Nanobody variants against a Henosepilachna vigintioctopunctata UPAR/Ly6 domain protein

A leucine set between a pair of glycines and a tyrosine marks one loop of the target, a UPAR/Ly6 domain-containing protein from Henosepilachna vigintioctopunctata. All structures and binding effects described here are inferred by computation, not observed.

Target sequence: MDSLPRNEFINVYVRNLRECAEVCQKCTSSNSNSNCKYGGLYREEDCPNGKKTCYRMSYTLNGEKVYQRGCNNDNFCNSQRQRSDIQVLQCYQCTEYFCNTGTLI

Starting nanobody: EVQLVESGGGLVQTGDSLRLSCAASGSNLDIRIMAWFRQAPGKQRELVARVNSGGRTYYADFAKVRFTISRDTAKQTVYLQMSSLRPEDTAVYYCAVSVGGRDYWGQGTQVTVSS

Here is the predicted structure of the unmutated complex.
């Protein structure tokens, strides 16, 4: 028997392959005329290990709409939709370089 | 304070090419990000392309093949070369820059692509 199970080897390769964003846009704003709503002008965030998924989200908190973009894990949007203190309006995730630039509502 | 002047818009036919220009002027021109956005009638404004101070570019999916963003640092000018234009590219195109943590927008230039 080889020293490395095939399932573990394949799983390690799958975890390290191509579904990683190295860099995302980062911003937070509650101003509806903010460039965070439109994306594209904010600075790059180098994504830390374990947070190599870009996200963009709009949500309401206490009646106020908030726009947010950044790096997180691949379960971020699901976790945000389960929060009781906000209402998620949109949440998208992607793994390409700087991909979280789409306009939010 | 930064002022932006877009030019190069107009009416063209499907399949044509068009080059948009945006010249930035003002004091303290440490421009970190230069970008093009567009807004079609009845739609929200969307990013077309951006370029940072190091020359790294990003393109929206619809622009990746047909459009090229570039900047001329000596002229503080950003360009958008648009090729193989389609009627769905009809929009007001806006130049935008980021300087010192502030965003500046041009007034926009109309691009109309007839079938």
């Amino acid at each position: 028997m080889d020293s490395l199970p095939r399932n573990e080897f394949i799983n390690v390769y799958v975890r390290n392959l191509r579904e990683c964003a190295e860099v995302c846009q980062k911003c937070t704003s509650s101003n509806s005329n903010s460039n965070c709503k439109y994306g594209g002008l904010y600075r790059e965030e180098d994504c830390p290990n374990g947070k190599k998924t870009c996200y963009r989200m709009s949500y309401t908190l206490n009646g106020e709409k908030v726009y947010q973009r950044g790096c997180n894990n691949d379960n971020f949007c699901n976790s945000q939709r389960q929060r009781s203190d906000i209402q998620v309006l949109q949440c998208y995730q992607c793994t390409e370089y700087f991909c979280n630039t789409g306009t939010l509502i | 304070e930064v002022q932006l002047v877009e030019s190069g818009g107009g009416l063209v036919q499907t399949g044509d090419s068009l080059r948009l220009s945006c010249a930035a002027s003002g004091s303290n021109l440490d421009i970190r990000i230069m970008a093009w956005f567009r807004q079609a009638p009845g739609k929200q404004r969307e990013l077309v392309a951006r370029v940072n101070s190091g020359g790294r570019t990003y393109y929206a999916d619809f622009a990746k093949v047909r459009f090229t963003i570039s900047r001329d640092t000596a002229k503080q000018t950003v360009y958008l070369q648009m090729s193989s234009l389609r009627p769905e590219d009809t929009a007001v195109y806006y130049c935008a820059v980021s300087v010192g943590g502030r965003d500046y927008w041009g007034q926009g230039t109309q691009v109309t692509v007839s079938s």

Numbering is sequential along each chain and follows no antibody scheme. Mutations are always in the nanobody, and each variant is compared with the parent sequence, the best design up to that point. The starting nanobody has no reliable placement on the target.

Variant 1. R50M+Y58D ranks lower than the parent sequence. CDR2 loses a positive charge and trades an aromatic ring for an acid. Neither design settles into a dependable binding mode, so contacts cannot explain the difference.

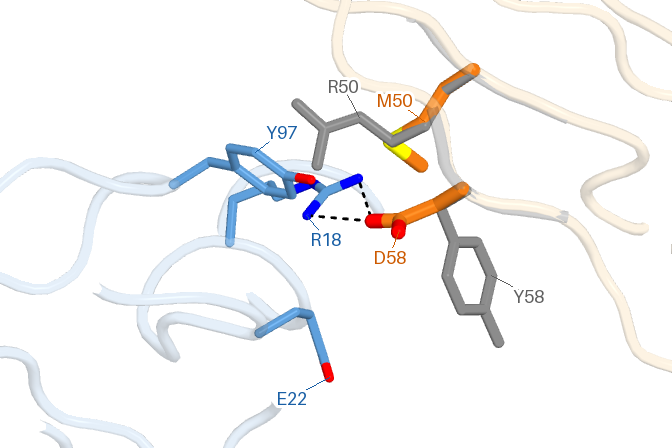
R50M+Y58D near target R18, E22 and Y97, with the old binder laid onto the new pose, old side chains in gray, new ones in orange and target residues in blue. In every panel, a dashed line is a polar contact in that particular model; a bond that most other predictions lack is treated as absent in the text.

Variant 2. I33L+R56V underperforms in silico. It moves a side-chain branch in CDR1 and replaces a long, charged CDR2 residue with a short hydrophobic one. The placement stays uncertain, and the parent sequence is kept.

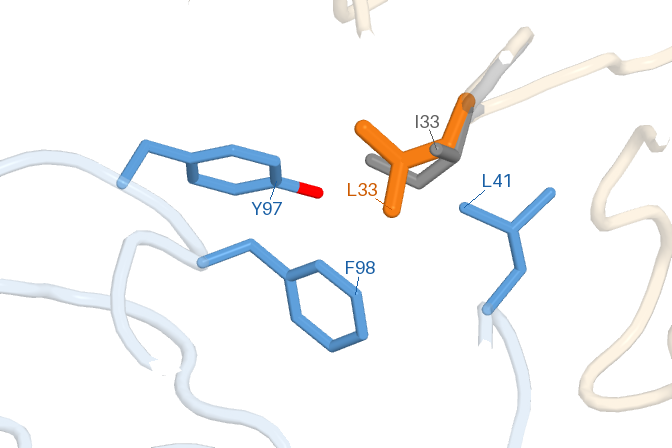
I33L with target L41, Y97 and F98, the old binder laid onto the new pose.

Variant 3. Y58R+D103R is computed to be unfavorable. Arginines enter CDR2 and CDR3, the latter reversing a charge, but the more positive nanobody still finds no well-defined position.

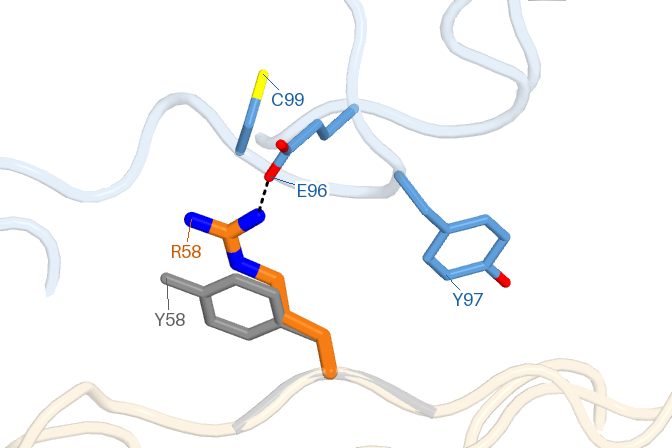
Y58R with target E96, Y97 and C99, the old binder laid onto the new pose.

Variant 4. R50M+R56L+T57L is expected to be a weaker binder. Three polar CDR2 residues turn hydrophobic, yet the added nonpolar surface yields no trustworthy interface to interpret.

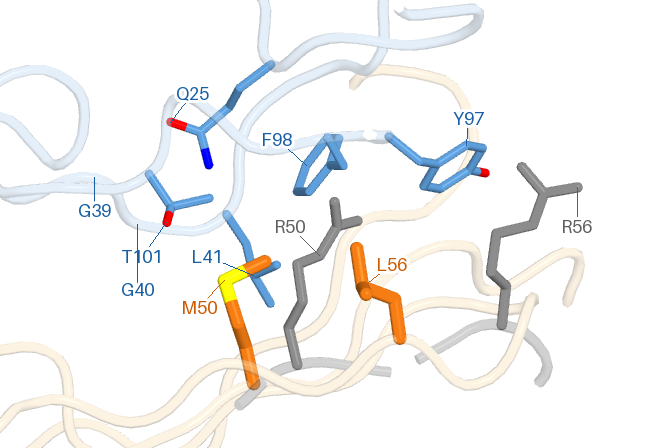
R50M and R56L with target Q25, G39 to L41, Y97, F98 and T101.

Variant 5. A35R+R56A+Y58L ranks lower. CDR1 gains a bulky positive residue while CDR2 sheds an arginine and an aromatic ring. The binding mode remains unresolved, and the starting nanobody is still the parent sequence.

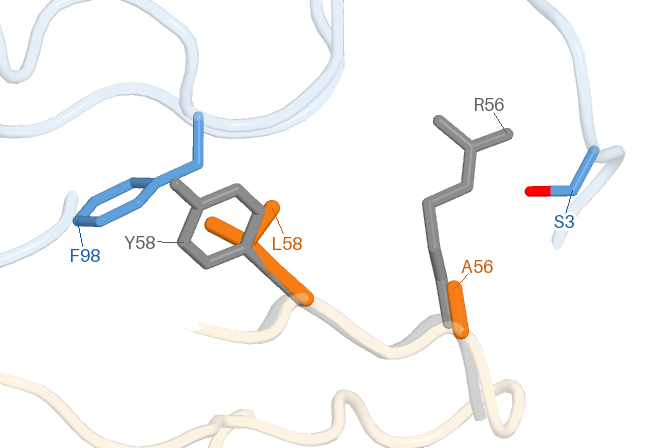
R56A and Y58L with target S3 and F98, the old binder laid onto the new pose.

Variant 6. With G101E+D103H, the modelled interaction gets stronger, and this becomes the parent sequence. A defined interface appears, in which CDR3's H103 rests against target N35, L41 and Y42, while its E101 only grazes target R43. A largely neutral ring plausibly suits the leucine and tyrosine better than a charged aspartate, although the two mutations are not tested separately.

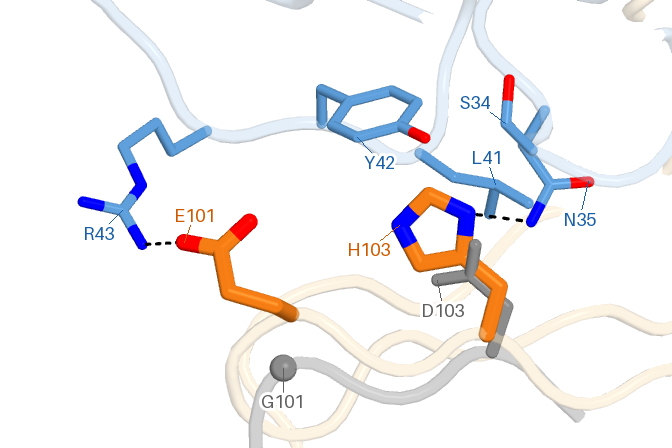
G101E+D103H with target S34, N35, L41, Y42 and R43.

Variant 7. Y58F+A96L is computed to be strongly unfavorable. In the parent sequence, Y58 of CDR2 lies against target F98, C99 and T101 and hydrogen-bonds to T101, while A96 of CDR3 meets target L41. The variant has no reliable placement. Phenylalanine lacks the tyrosine hydroxyl and leucine may crowd L41, so either could be responsible.

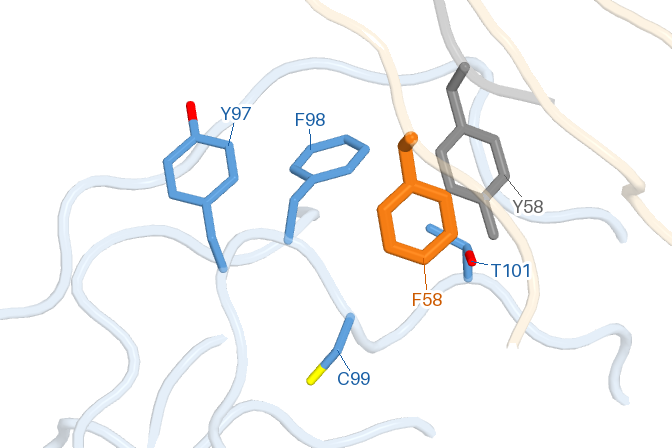
Y58F with target Y97, F98, C99 and T101.

Variant 8. N52Y+E101Q ranks far lower. Binder N52 in CDR2 hydrogen-bonds to target E44 beforehand, and binder E101 brushes target R43; afterwards the binding mode is uncertain. Tyrosine may be too large for the asparagine's place, and glutamine gives up any charge attraction to R43.

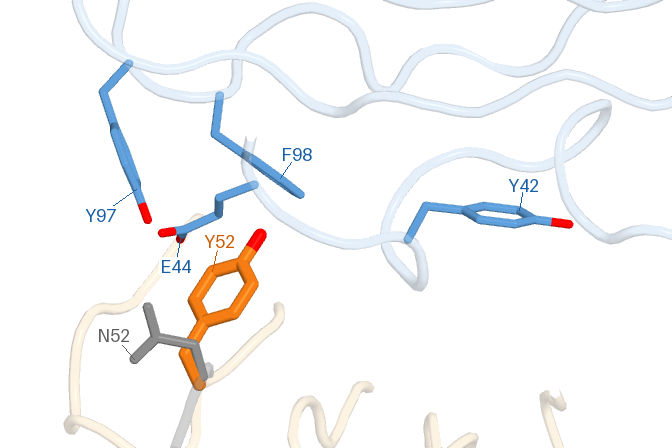
N52Y with target Y42, E44, Y97 and F98, the variant laid onto the earlier pose.

Variant 9. I33V+N52S+Y58R ranks about level with the parent sequence, which is retained. Binder R58 keeps the packing against target F98 and C99, loses the contacts with T101 and forms a salt bridge with E96. Binder R56 gains a hydrogen bond to target Y97. Meanwhile, binder S52 no longer holds target E44, binder R50 loses its salt bridge to that glutamate, and binder V33 only skims target G40 and L41, where isoleucine packed against L41. The gains and losses appear to cancel.

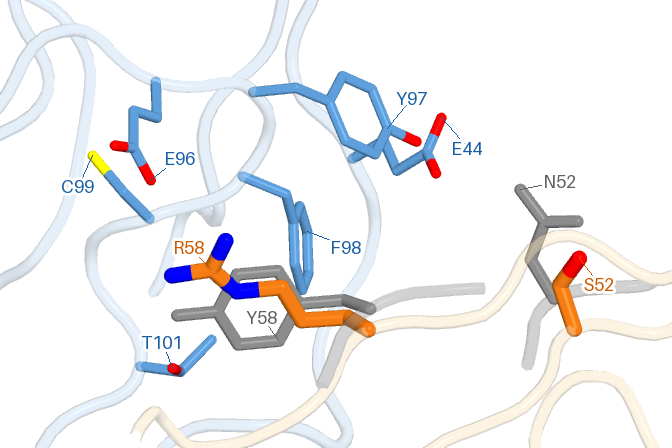
N52S and Y58R with target E44, E96 to C99 and T101.

Variant 10. Y58P+A96M is expected to be a much weaker binder. The tyrosine's contacts with target F98, C99 and T101 and the alanine's with L41 give way to an undefined interface. Proline removes the aromatic ring and could distort the strand, while methionine may need more room than L41 leaves.

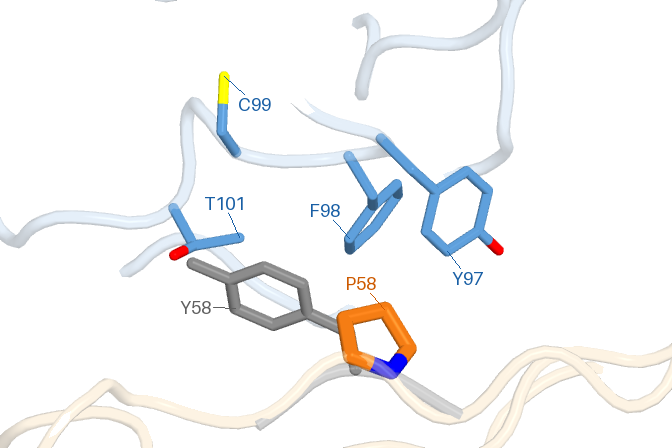
Y58P with target Y97, F98, C99 and T101, the variant laid onto the earlier pose.

Variant 11. R32P+I33V+G54L outperforms the parent sequence in silico and replaces it. In CDR1, P32 grazes target R43 as the arginine did, and V33 maintains the isoleucine's packing against target L41. CDR2 position 54 makes no lasting contact before or after. The contacts thus leave the gain unexplained, though proline might stiffen CDR1 or relieve repulsion from R43.

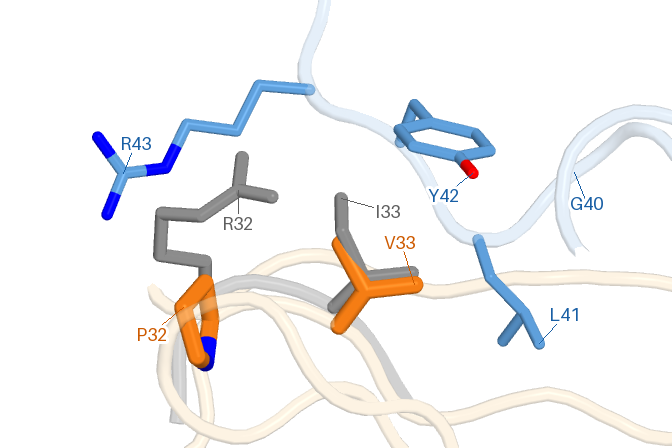
R32P and I33V with target G40, L41, Y42 and R43.

Variant 12. With R56K+H103I, the modelled interaction gets much weaker. Binder K56 preserves the arginine's packing and hydrogen bond with target Y97 and adds a salt bridge to E44. Binder I103 keeps target L41 but exchanges N35 and Y42 for S34 and Y38. Elsewhere, binder A35, F37 and E46 gain contacts with target L41, Y38 and T103, respectively. However, binder R50 loses its hydrogen bond to the target Y42 backbone, N52 its bond to E44, and Y58 its packing against C99. This suggests a shifted nanobody whose new contacts fail to repay the lost ones.

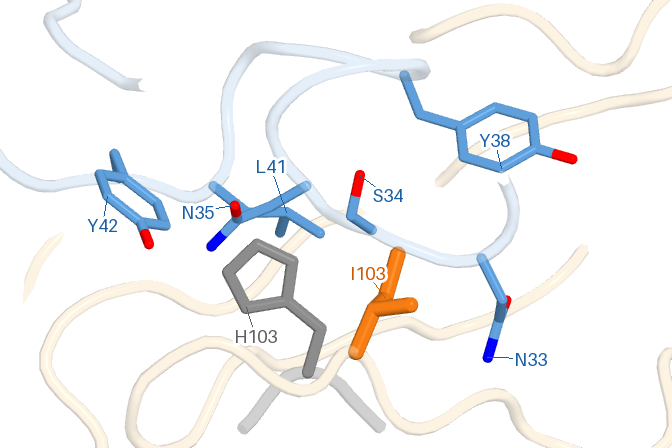
H103I with target N33 to N35, Y38, L41 and Y42.

Variant 13. V33S+A96W underperforms by a wide margin in silico. Both original residues lie against target L41, and the variant cannot be placed reliably. Serine offers the leucine less nonpolar surface, while tryptophan probably overfills the alanine's space.

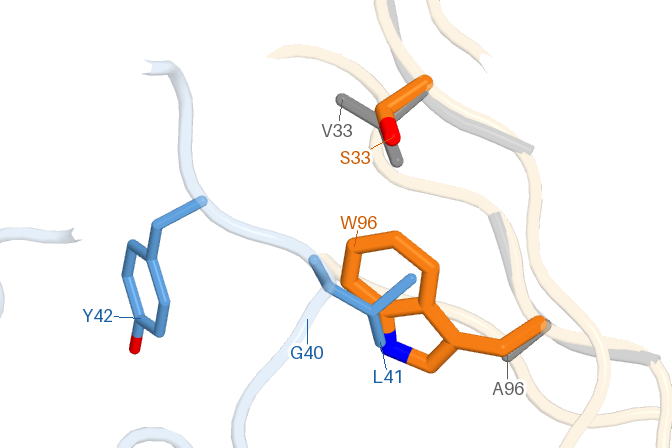
V33S+A96W with target G40, L41 and Y42, the variant laid onto the earlier pose.

Variant 14. R56V+V99A is expected to be a stronger binder and becomes the parent sequence. Binder R56 packs against and hydrogen-bonds to target Y97, whereas V56 only brushes Y97 and E44. CDR3 position 99 has no persistent contact as either residue. The contacts do not explain the gain, but the arginine's hydrogen bond looks dispensable. R56V also appears in the lower-ranked variant 2, so its effect may depend on the background or the accompanying mutation.

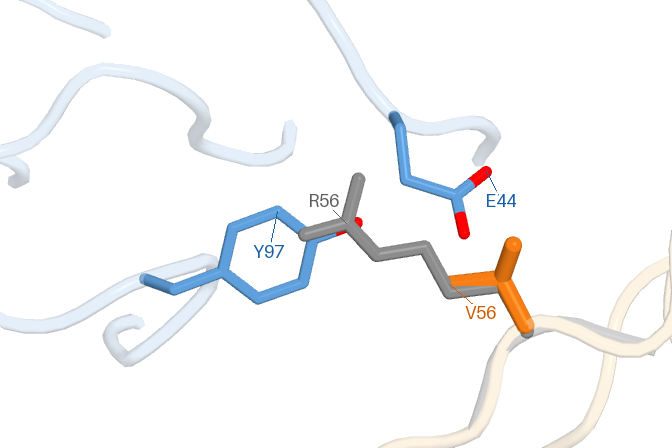
R56V with target E44 and Y97.

Variant 15. R50S+N52R+A96D is computed to be highly unfavorable. In the parent sequence, binder R50 hydrogen-bonds to the backbone of target G40 and Y42, lies against G40 and F98, and forms a salt bridge with E44. Binder N52 also bonds to E44, and binder A96 meets target L41. No dependable interface survives. Serine is probably too short to take over from R50, an arginine at 52 may not fit, and aspartate would put a charge against the leucine.

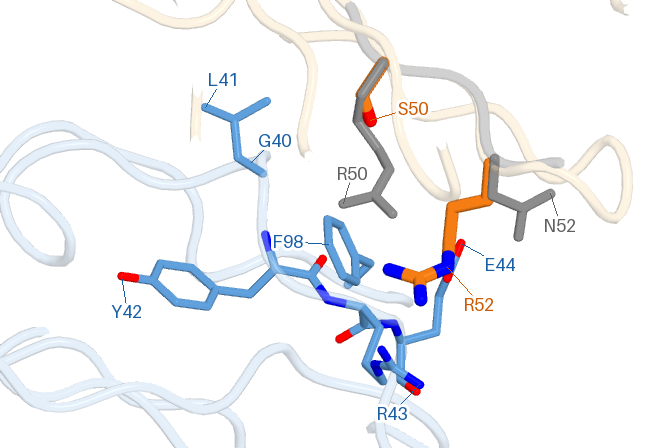
R50S and N52R with target G40 to E44 and F98, the variant laid onto the earlier pose.

Variant 16. A35Y+Y58S ranks far lower. Binder A35 lightly contacts target L41 and binder Y58 covers target F98, C99 and T101, but the variant's placement is unresolved. Tyrosine at 35 could obstruct L41, and serine at 58 keeps a hydroxyl without the ring's reach or surface.

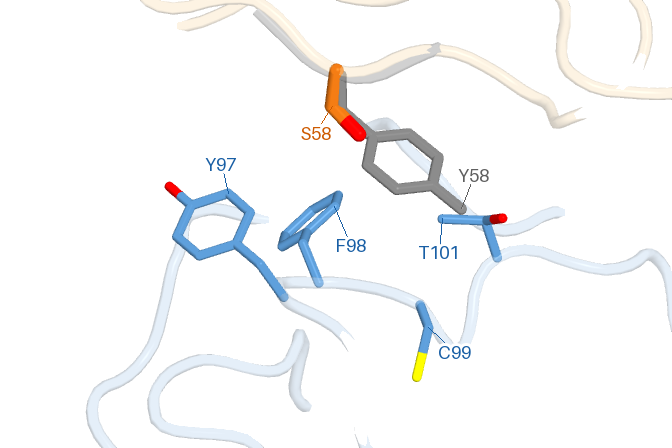
Y58S with target Y97, F98, C99 and T101, the variant laid onto the earlier pose.

The best design overall is variant 14, which carries R32P+I33V+G54L+R56V+V99A+G101E+D103H. It ranks far above the starting nanobody and has a confidently predicted interface.

Final nanobody: EVQLVESGGGLVQTGDSLRLSCAASGSNLDIPVMAWFRQAPGKQRELVARVNSLGVTYYADFAKVRFTISRDTAKQTVYLQMSSLRPEDTAVYYCAVSAGERHYWGQGTQVTVSS

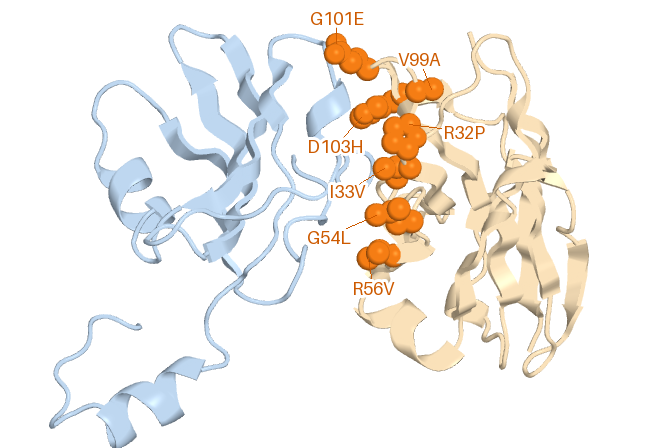
The whole final complex, with the target in pale blue, the binder in pale orange and side chains that differ from the start as orange spheres.

The predictions favor a largely nonpolar pocket around target L41, built from binder V33, F37, A96, H103 and W105. They favor valine or isoleucine at 33, and histidine at 103, where it also reaches target Y42. Alanine is the safest choice at 35 and 96. Every variant that enlarges either ranks lower, though each carries other mutations too.

Beside this pocket, the predictions favor arginine at binder position 50, bonding to the backbone of target G40 and Y42 and pairing with E44, supported by asparagine at 52. Position 58 suits a side chain long enough to cover target F98 and C99. Tyrosine does so while hydrogen-bonding to target T101, and arginine appears tolerable in one combination. A small valine suffices at 56.

The framework contributes as well. Binder Q44 and R45 meet target T103, R45 also lies against Y38, and L47 rests on G40 and T101. Binder K64 pairs with target E96, while binder D61 places a like charge near it, a possible liability that remains untested.

The predictions argue against crowding target L41 or putting a charge against it, against bulky residues at binder position 52 or short ones at 58, and against new contacts that come at the expense of the hydrogen bonds from binder R50 to the target backbone.